Student: The target is an HPt domain-containing protein from Phyllobacteriaceae: MLALFVQQALSVRDKIVDADLKDRLLLAHGLKGSARGVGAFAIADCATEIERSPEDGQTLKRLGKLIDEVRDFIAAINR

The starting nanobody, numbered sequentially along its chain, is: QVQLQESGGGLVQPGGSLRLSCAASGSISSLKFVGWYRQPPGKQREWVATILSSDLQLYADSVKGRFAISRDNAKNTVYLQMNDLKPEDTAVYYCNAYSSSSESWGQGTQVTVSS

The two are predicted to dock like this:
């Protein structure tokens, strides 16, 4: 569950900044559902904020940072 | 290097609750990850829950919805609230922290869930 979530989240991080409005909302919506499914509620909340305010650069930056932290954690525990 | 001390373990009946504490000797807010692992009798140590420096919480599937991790930076302490405890939650629980490239472990606290 968590490993699959991280793969999806990394894909979203790479795409969401350059996505048009329609695609950004779809990416945020999908990530919100997956994040809630694995208990990553800070990421789900951030995705909800993007759905509400999709051109907010601060929220997009924060989402990227949160996803990077999860990636780093998974790398640390798989060593 | 940060030193970690767990407390709050004990004997509890199924369905009961316990709150574990992990007190750190240094500033816990500067740590990248602080979390809990457990080693059930006769089994390998397994990951339970982690709180990231952003306060993002992650949980193993087996405890999701029952356990809650939190941090109190003023007290340099991370907590694990364990609810709806089951016999399979019986284990020694270890606090673990990462800073940059170093890792620290506590000595463990025993949790026993028995009817």

Tutor: Every structure and outcome here is computed rather than measured.

Student: The first candidate is F33->P/S54->G/L56->K/Y98->Q. The binder's F33 touches target D72 and F73, its S54 hydrogen-bonds to target E69, its L56 meets target A40, A42 and I43, and its Y98 rests on target A76. What happens?

Tutor: Predicted affinity falls sharply, so the starting design remains our reference. No reliable pose emerges. Losing aromatic rings and putting charge on a nonpolar patch could both hurt, but no single mutation can be blamed.

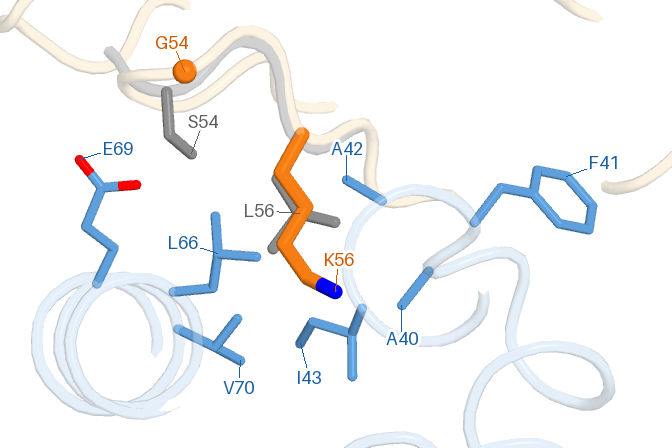
L56->K/S54->G overlaid on the earlier pose near target A40, I43 and E69, with old side chains gray, new ones orange and target residues blue. Throughout, dashed lines are the polar contacts of just the one model drawn; only those that persist from model to model count as bonds in the text.

Student: What about L56->I alone, at that CDR2 contact with target A40, A42 and I43?

Tutor: Predicted binding is improved, and this becomes the reference. Isoleucine keeps target A40 and I43 and trades A42 for L66 and V70. Its earlier branching probably fits better between these helical residues.

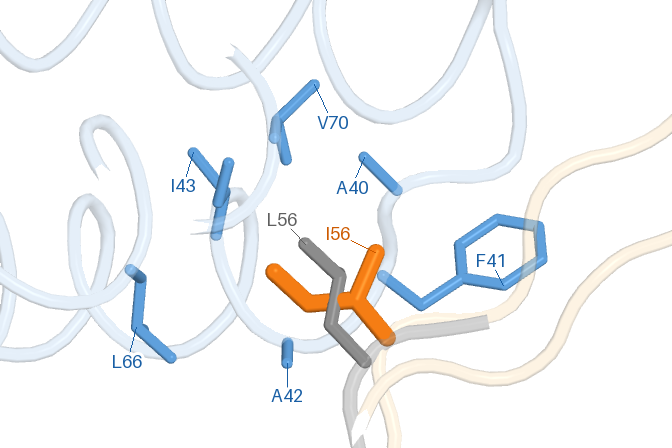
L56->I among target A40, I43, L66 and V70.

Student: S53->A removes a CDR2 hydroxyl. The serine hydrogen-bonds to target E69 through both side chain and backbone.

Tutor: This candidate is expected to be a stronger binder and is carried forward. Only the backbone bond remains, so the hydroxyl seems dispensable, though the contacts don't explain the gain.

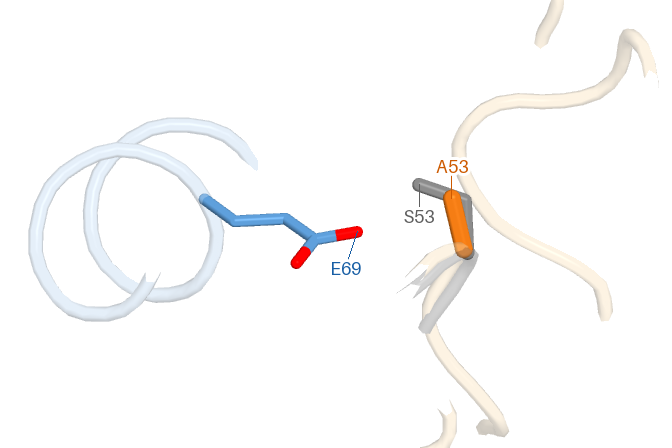
S53->A beside target E69.

Student: How does L52->I fare? That CDR2 leucine lies against target E69, V70 and F73.

Tutor: It is far less likely to bind, by the model, so leucine stays. The complex becomes uncertain. Branching next to the backbone may fit poorly against this helix.

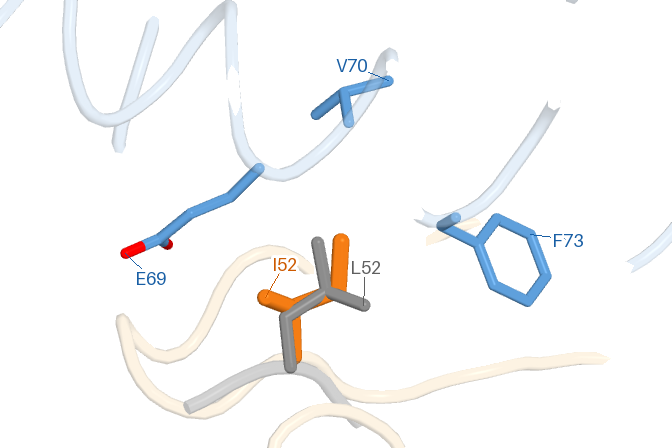
L52->I facing target E69, V70 and F73.

Student: And L58->D, where the leucine touches target L2 and F73?

Tutor: Predicted binding is greatly reduced, with no dependable pose, and the reference holds. A carboxylate likely pays heavily for shedding water against these hydrophobic residues.

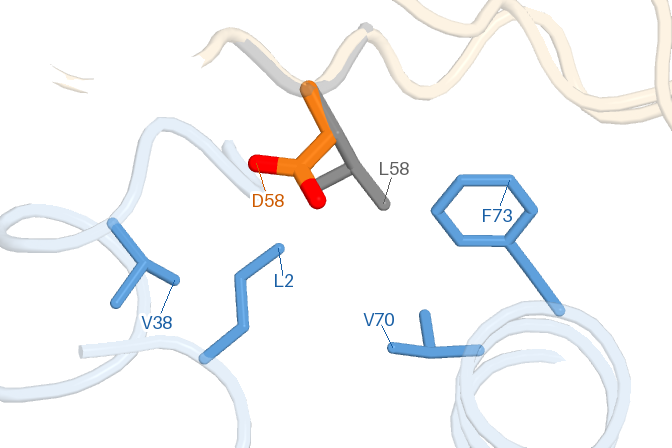
L58->D overlaid on the earlier pose near target L2 and F73.

Student: Next is L31->I/I56->L. In the binder, L31 of CDR1 has no stable contact, while I56 now touches target A40, A42, I43 and L66.

Tutor: Predicted affinity falls, and neither is kept. Leucine at 56 exchanges target L66 for V70. Binder F33 also loses target D72, and binder A53 its bond to target E69. The earlier comparison at 56 suggests the return to leucine is responsible.

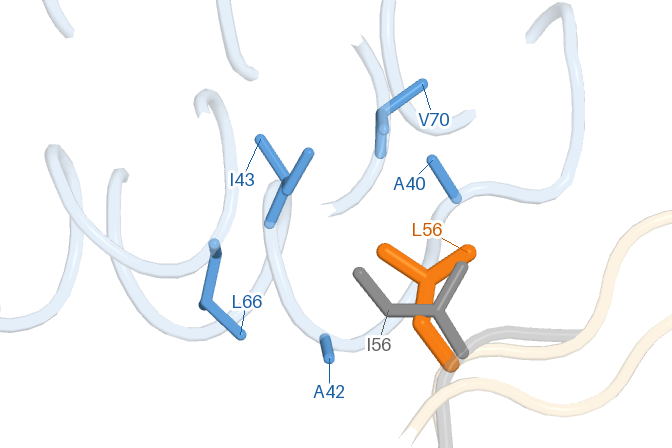
I56->L among target A40, I43, L66 and V70.

Student: What if I56->V shortens the side chain on that same patch?

Tutor: That is predicted to impair binding, so isoleucine stays. Valine retains only target A42 and L66, probably being too short to fill the space. Binder L58 shifts from target L2 to A40, and binder A53 loses its backbone bond.

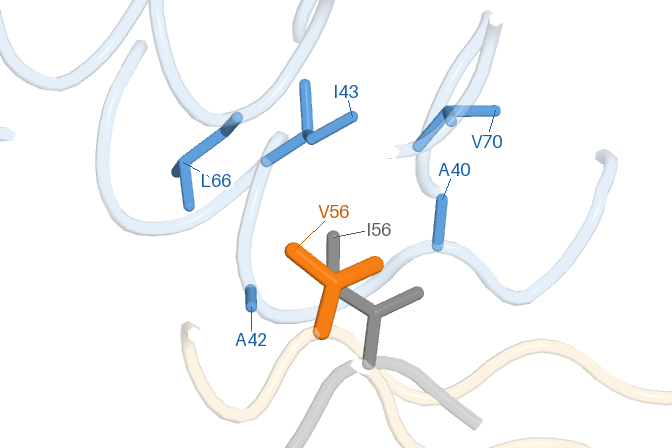
I56->V near target A40, A42, I43 and L66.

Student: Consider S54->A/I56->R/L58->F/Y98->S. On the target, the old residues respectively meet E69, the patch around I43, L2 with F73, and A76.

Tutor: A much weaker binder is expected, and it is discarded. The model cannot place it reliably. Arginine on the nonpolar patch and the lost serine hydroxyl are plausible causes, neither tested alone.

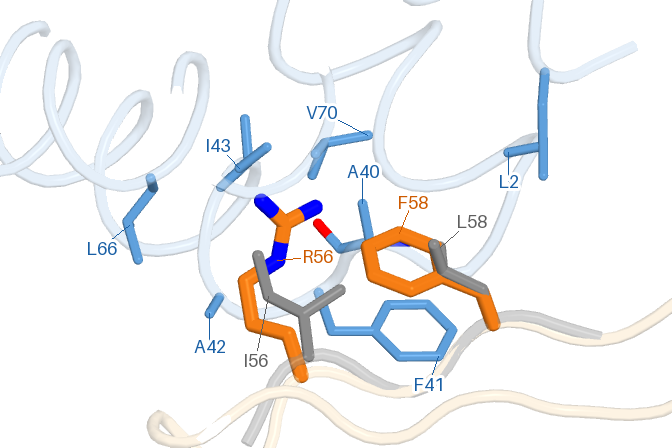
I56->R/L58->F overlaid on the earlier pose near target L2, I43 and L66.

Student: What of T50->N/I56->F? The threonine touches target F73, and the isoleucine sits between target I43 and L66.

Tutor: Predicted affinity drops steeply, leaving the reference unchanged. There is no trustworthy pose. The new ring may crowd the patch, or the polar amide may suit target F73 poorly.

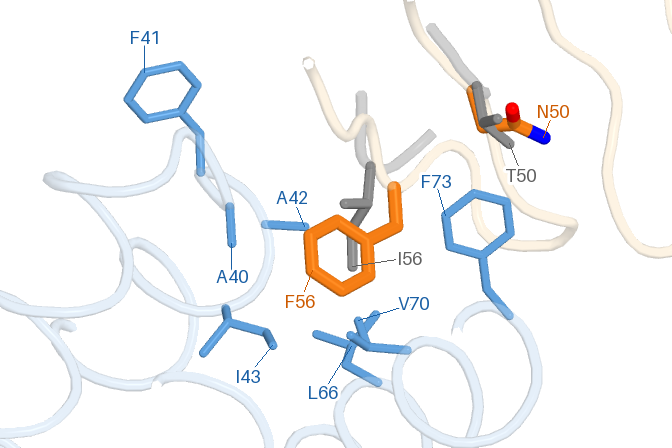
T50->N/I56->F near target I43, L66 and F73.

Student: Q57->P/Y98->R changes a CDR2 glutamine that grazes target G39 and the CDR3 tyrosine on target A76.

Tutor: The pair is predicted to improve binding and joins the reference. Proline brushes target V38 and G39, arginine still rests on target A76, and binder L58 loses target L2. Proline might steady the backbone, but the contacts offer no clear explanation.

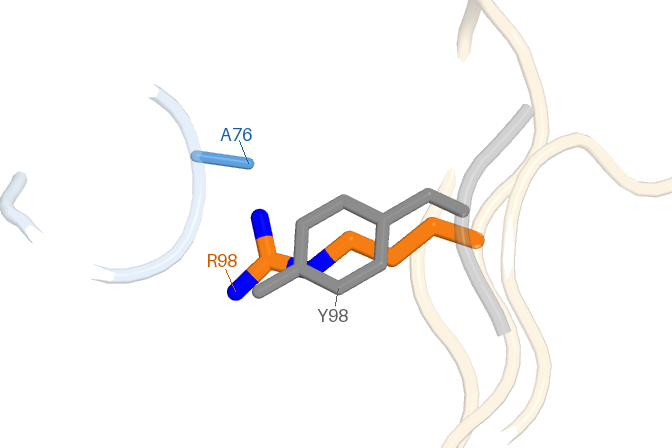
Y98->R beside target A76.

Student: And L52->Y, replacing the leucine against target E69, V70 and F73?

Tutor: By the model, binding is far less likely, so leucine is retained. No convincing complex forms, perhaps because tyrosine is too bulky for a closely fitted site.

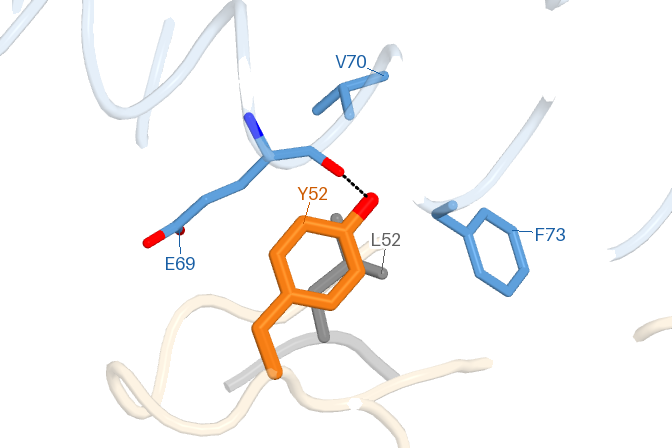
L52->Y facing target E69, V70 and F73.

Student: Take T50->S/A53->I/I56->A/Y59->H. On the target, the old residues respectively touch F73, bond to E69, fill the I43 patch and graze L2.

Tutor: Predicted binding is much reduced, and the reference stands. Serine keeps target F73, isoleucine leans on target E69, and histidine skims target V38, G39 and F41. Alanine hardly reaches target A42 and L66. Binder L58 gains target A40 and V70, while binder R98 leaves target A76. An underfilled patch would echo the valine result, though the other mutations may contribute.

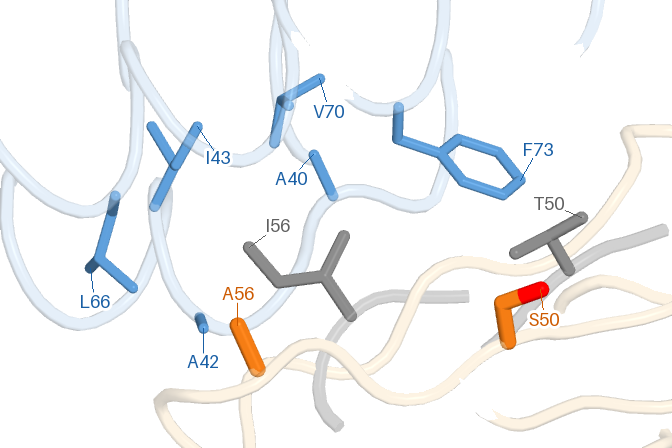
T50->S/I56->A near target A42, L66 and F73.

Student: What about D55->G/R98->M/S101->T/E103->T? Only the arginine has a steady contact, with target A76.

Tutor: Predicted affinity rises, making this the reference. Methionine only grazes target A76, and the others still lack steady contacts, so packing doesn't explain it. Removing acidic side chains might ease repulsion from target E69 and D72, or glycine might relax the CDR2 turn.

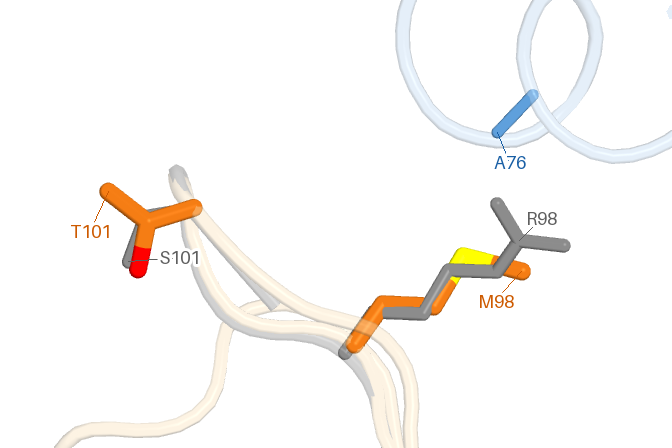
R98->M/S101->T shown with target A76.

Student: F33->L replaces the CDR1 ring lying on target D72 and F73. What follows?

Tutor: It is predicted to impair binding severely, so phenylalanine stays. The pose becomes unreliable, suggesting that leucine cannot replace the ring's broad, flat surface.

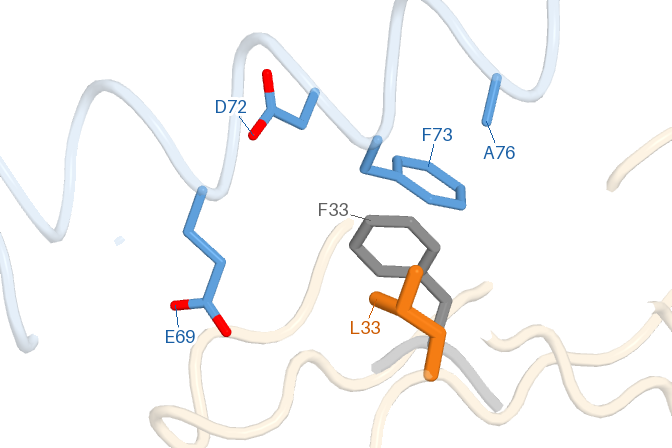
F33->L near target D72 and F73.

Student: And L52->I/L58->Q? Both leucines touch target F73, and the first also meets target E69 and V70.

Tutor: This is expected to be a far weaker binder and is dropped. Its placement is uncertain. L52->I was already damaging alone, so glutamine's effect cannot be separated.

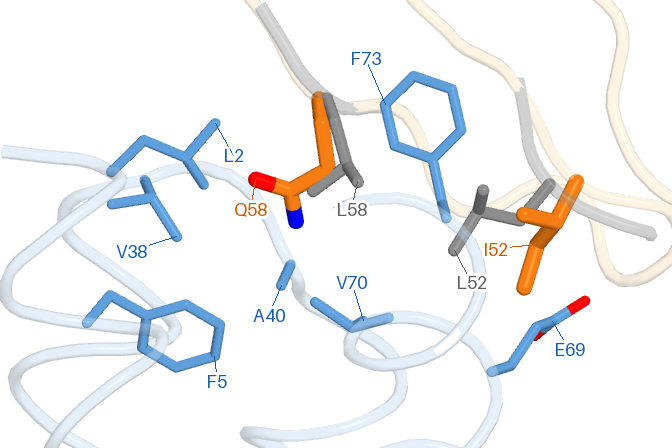
L52->I/L58->Q overlaid on the earlier pose near target E69, V70 and F73.

Student: How about L52->M/A53->V, changing that same leucine and the alanine whose backbone bonds to target E69?

Tutor: Predicted affinity falls a long way, and the reference is kept. Both positions retain their contacts, and binder I56 gains target V70. In the framework, however, W47 loses target I77 and D61 loses its bond to the backbone of target M1. The altered side chains may tilt the nanobody.

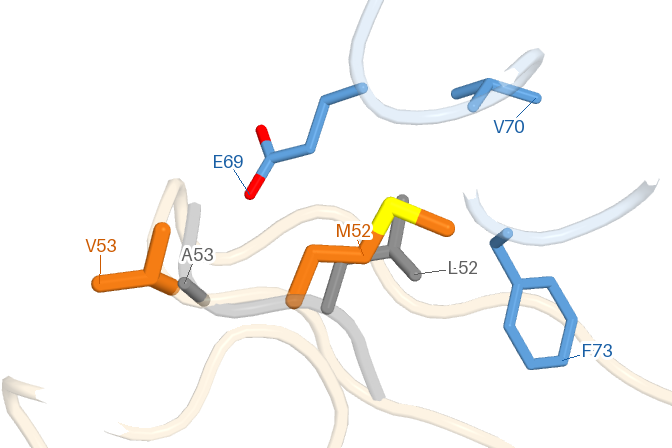
L52->M/A53->V beside target E69, V70 and F73.

Student: Which design is best overall?

Tutor: The one carrying S53->A/D55->G/L56->I/Q57->P/Y98->M/S101->T/E103->T, with a confidently modelled interface and far better predicted binding than the start: QVQLQESGGGLVQPGGSLRLSCAASGSISSLKFVGWYRQPPGKQREWVATILASGIPLYADSVKGRFAISRDNAKNTVYLQMNDLKPEDTAVYYCNAMSSTSTSWGQGTQVTVSS

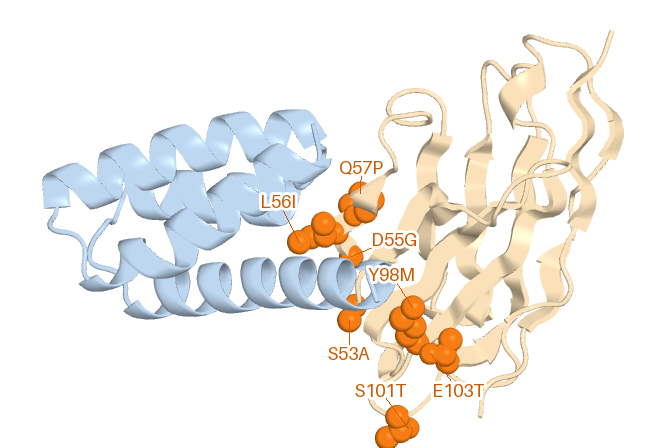
The final complex, with the target pale blue, the binder pale orange and side chains differing from the start as orange spheres.

Student: What does this target want from a binder?

Tutor: The predictions favor closely fitted, largely nonpolar cover for target F73, supplied by binder F33, W47, T50, L52 and L58, with a ring at 33 and leucines at 52 and 58. At binder position 56, isoleucine suits the patch around target I43 and L66 best among the residues tried.

Hydrogen bonds border this core: binder A53 and S54 engage target E69, and binder D61 meets the backbone of target M1 and L2. Binder K64 rests on target V38, although no framework position is varied. Binder position 98 appears tolerant.

The predictions argue against charge on the hydrophobic contacts, shrinking or enlarging residue 56, and reshaping residue 52, where even leucine's isomer fares badly.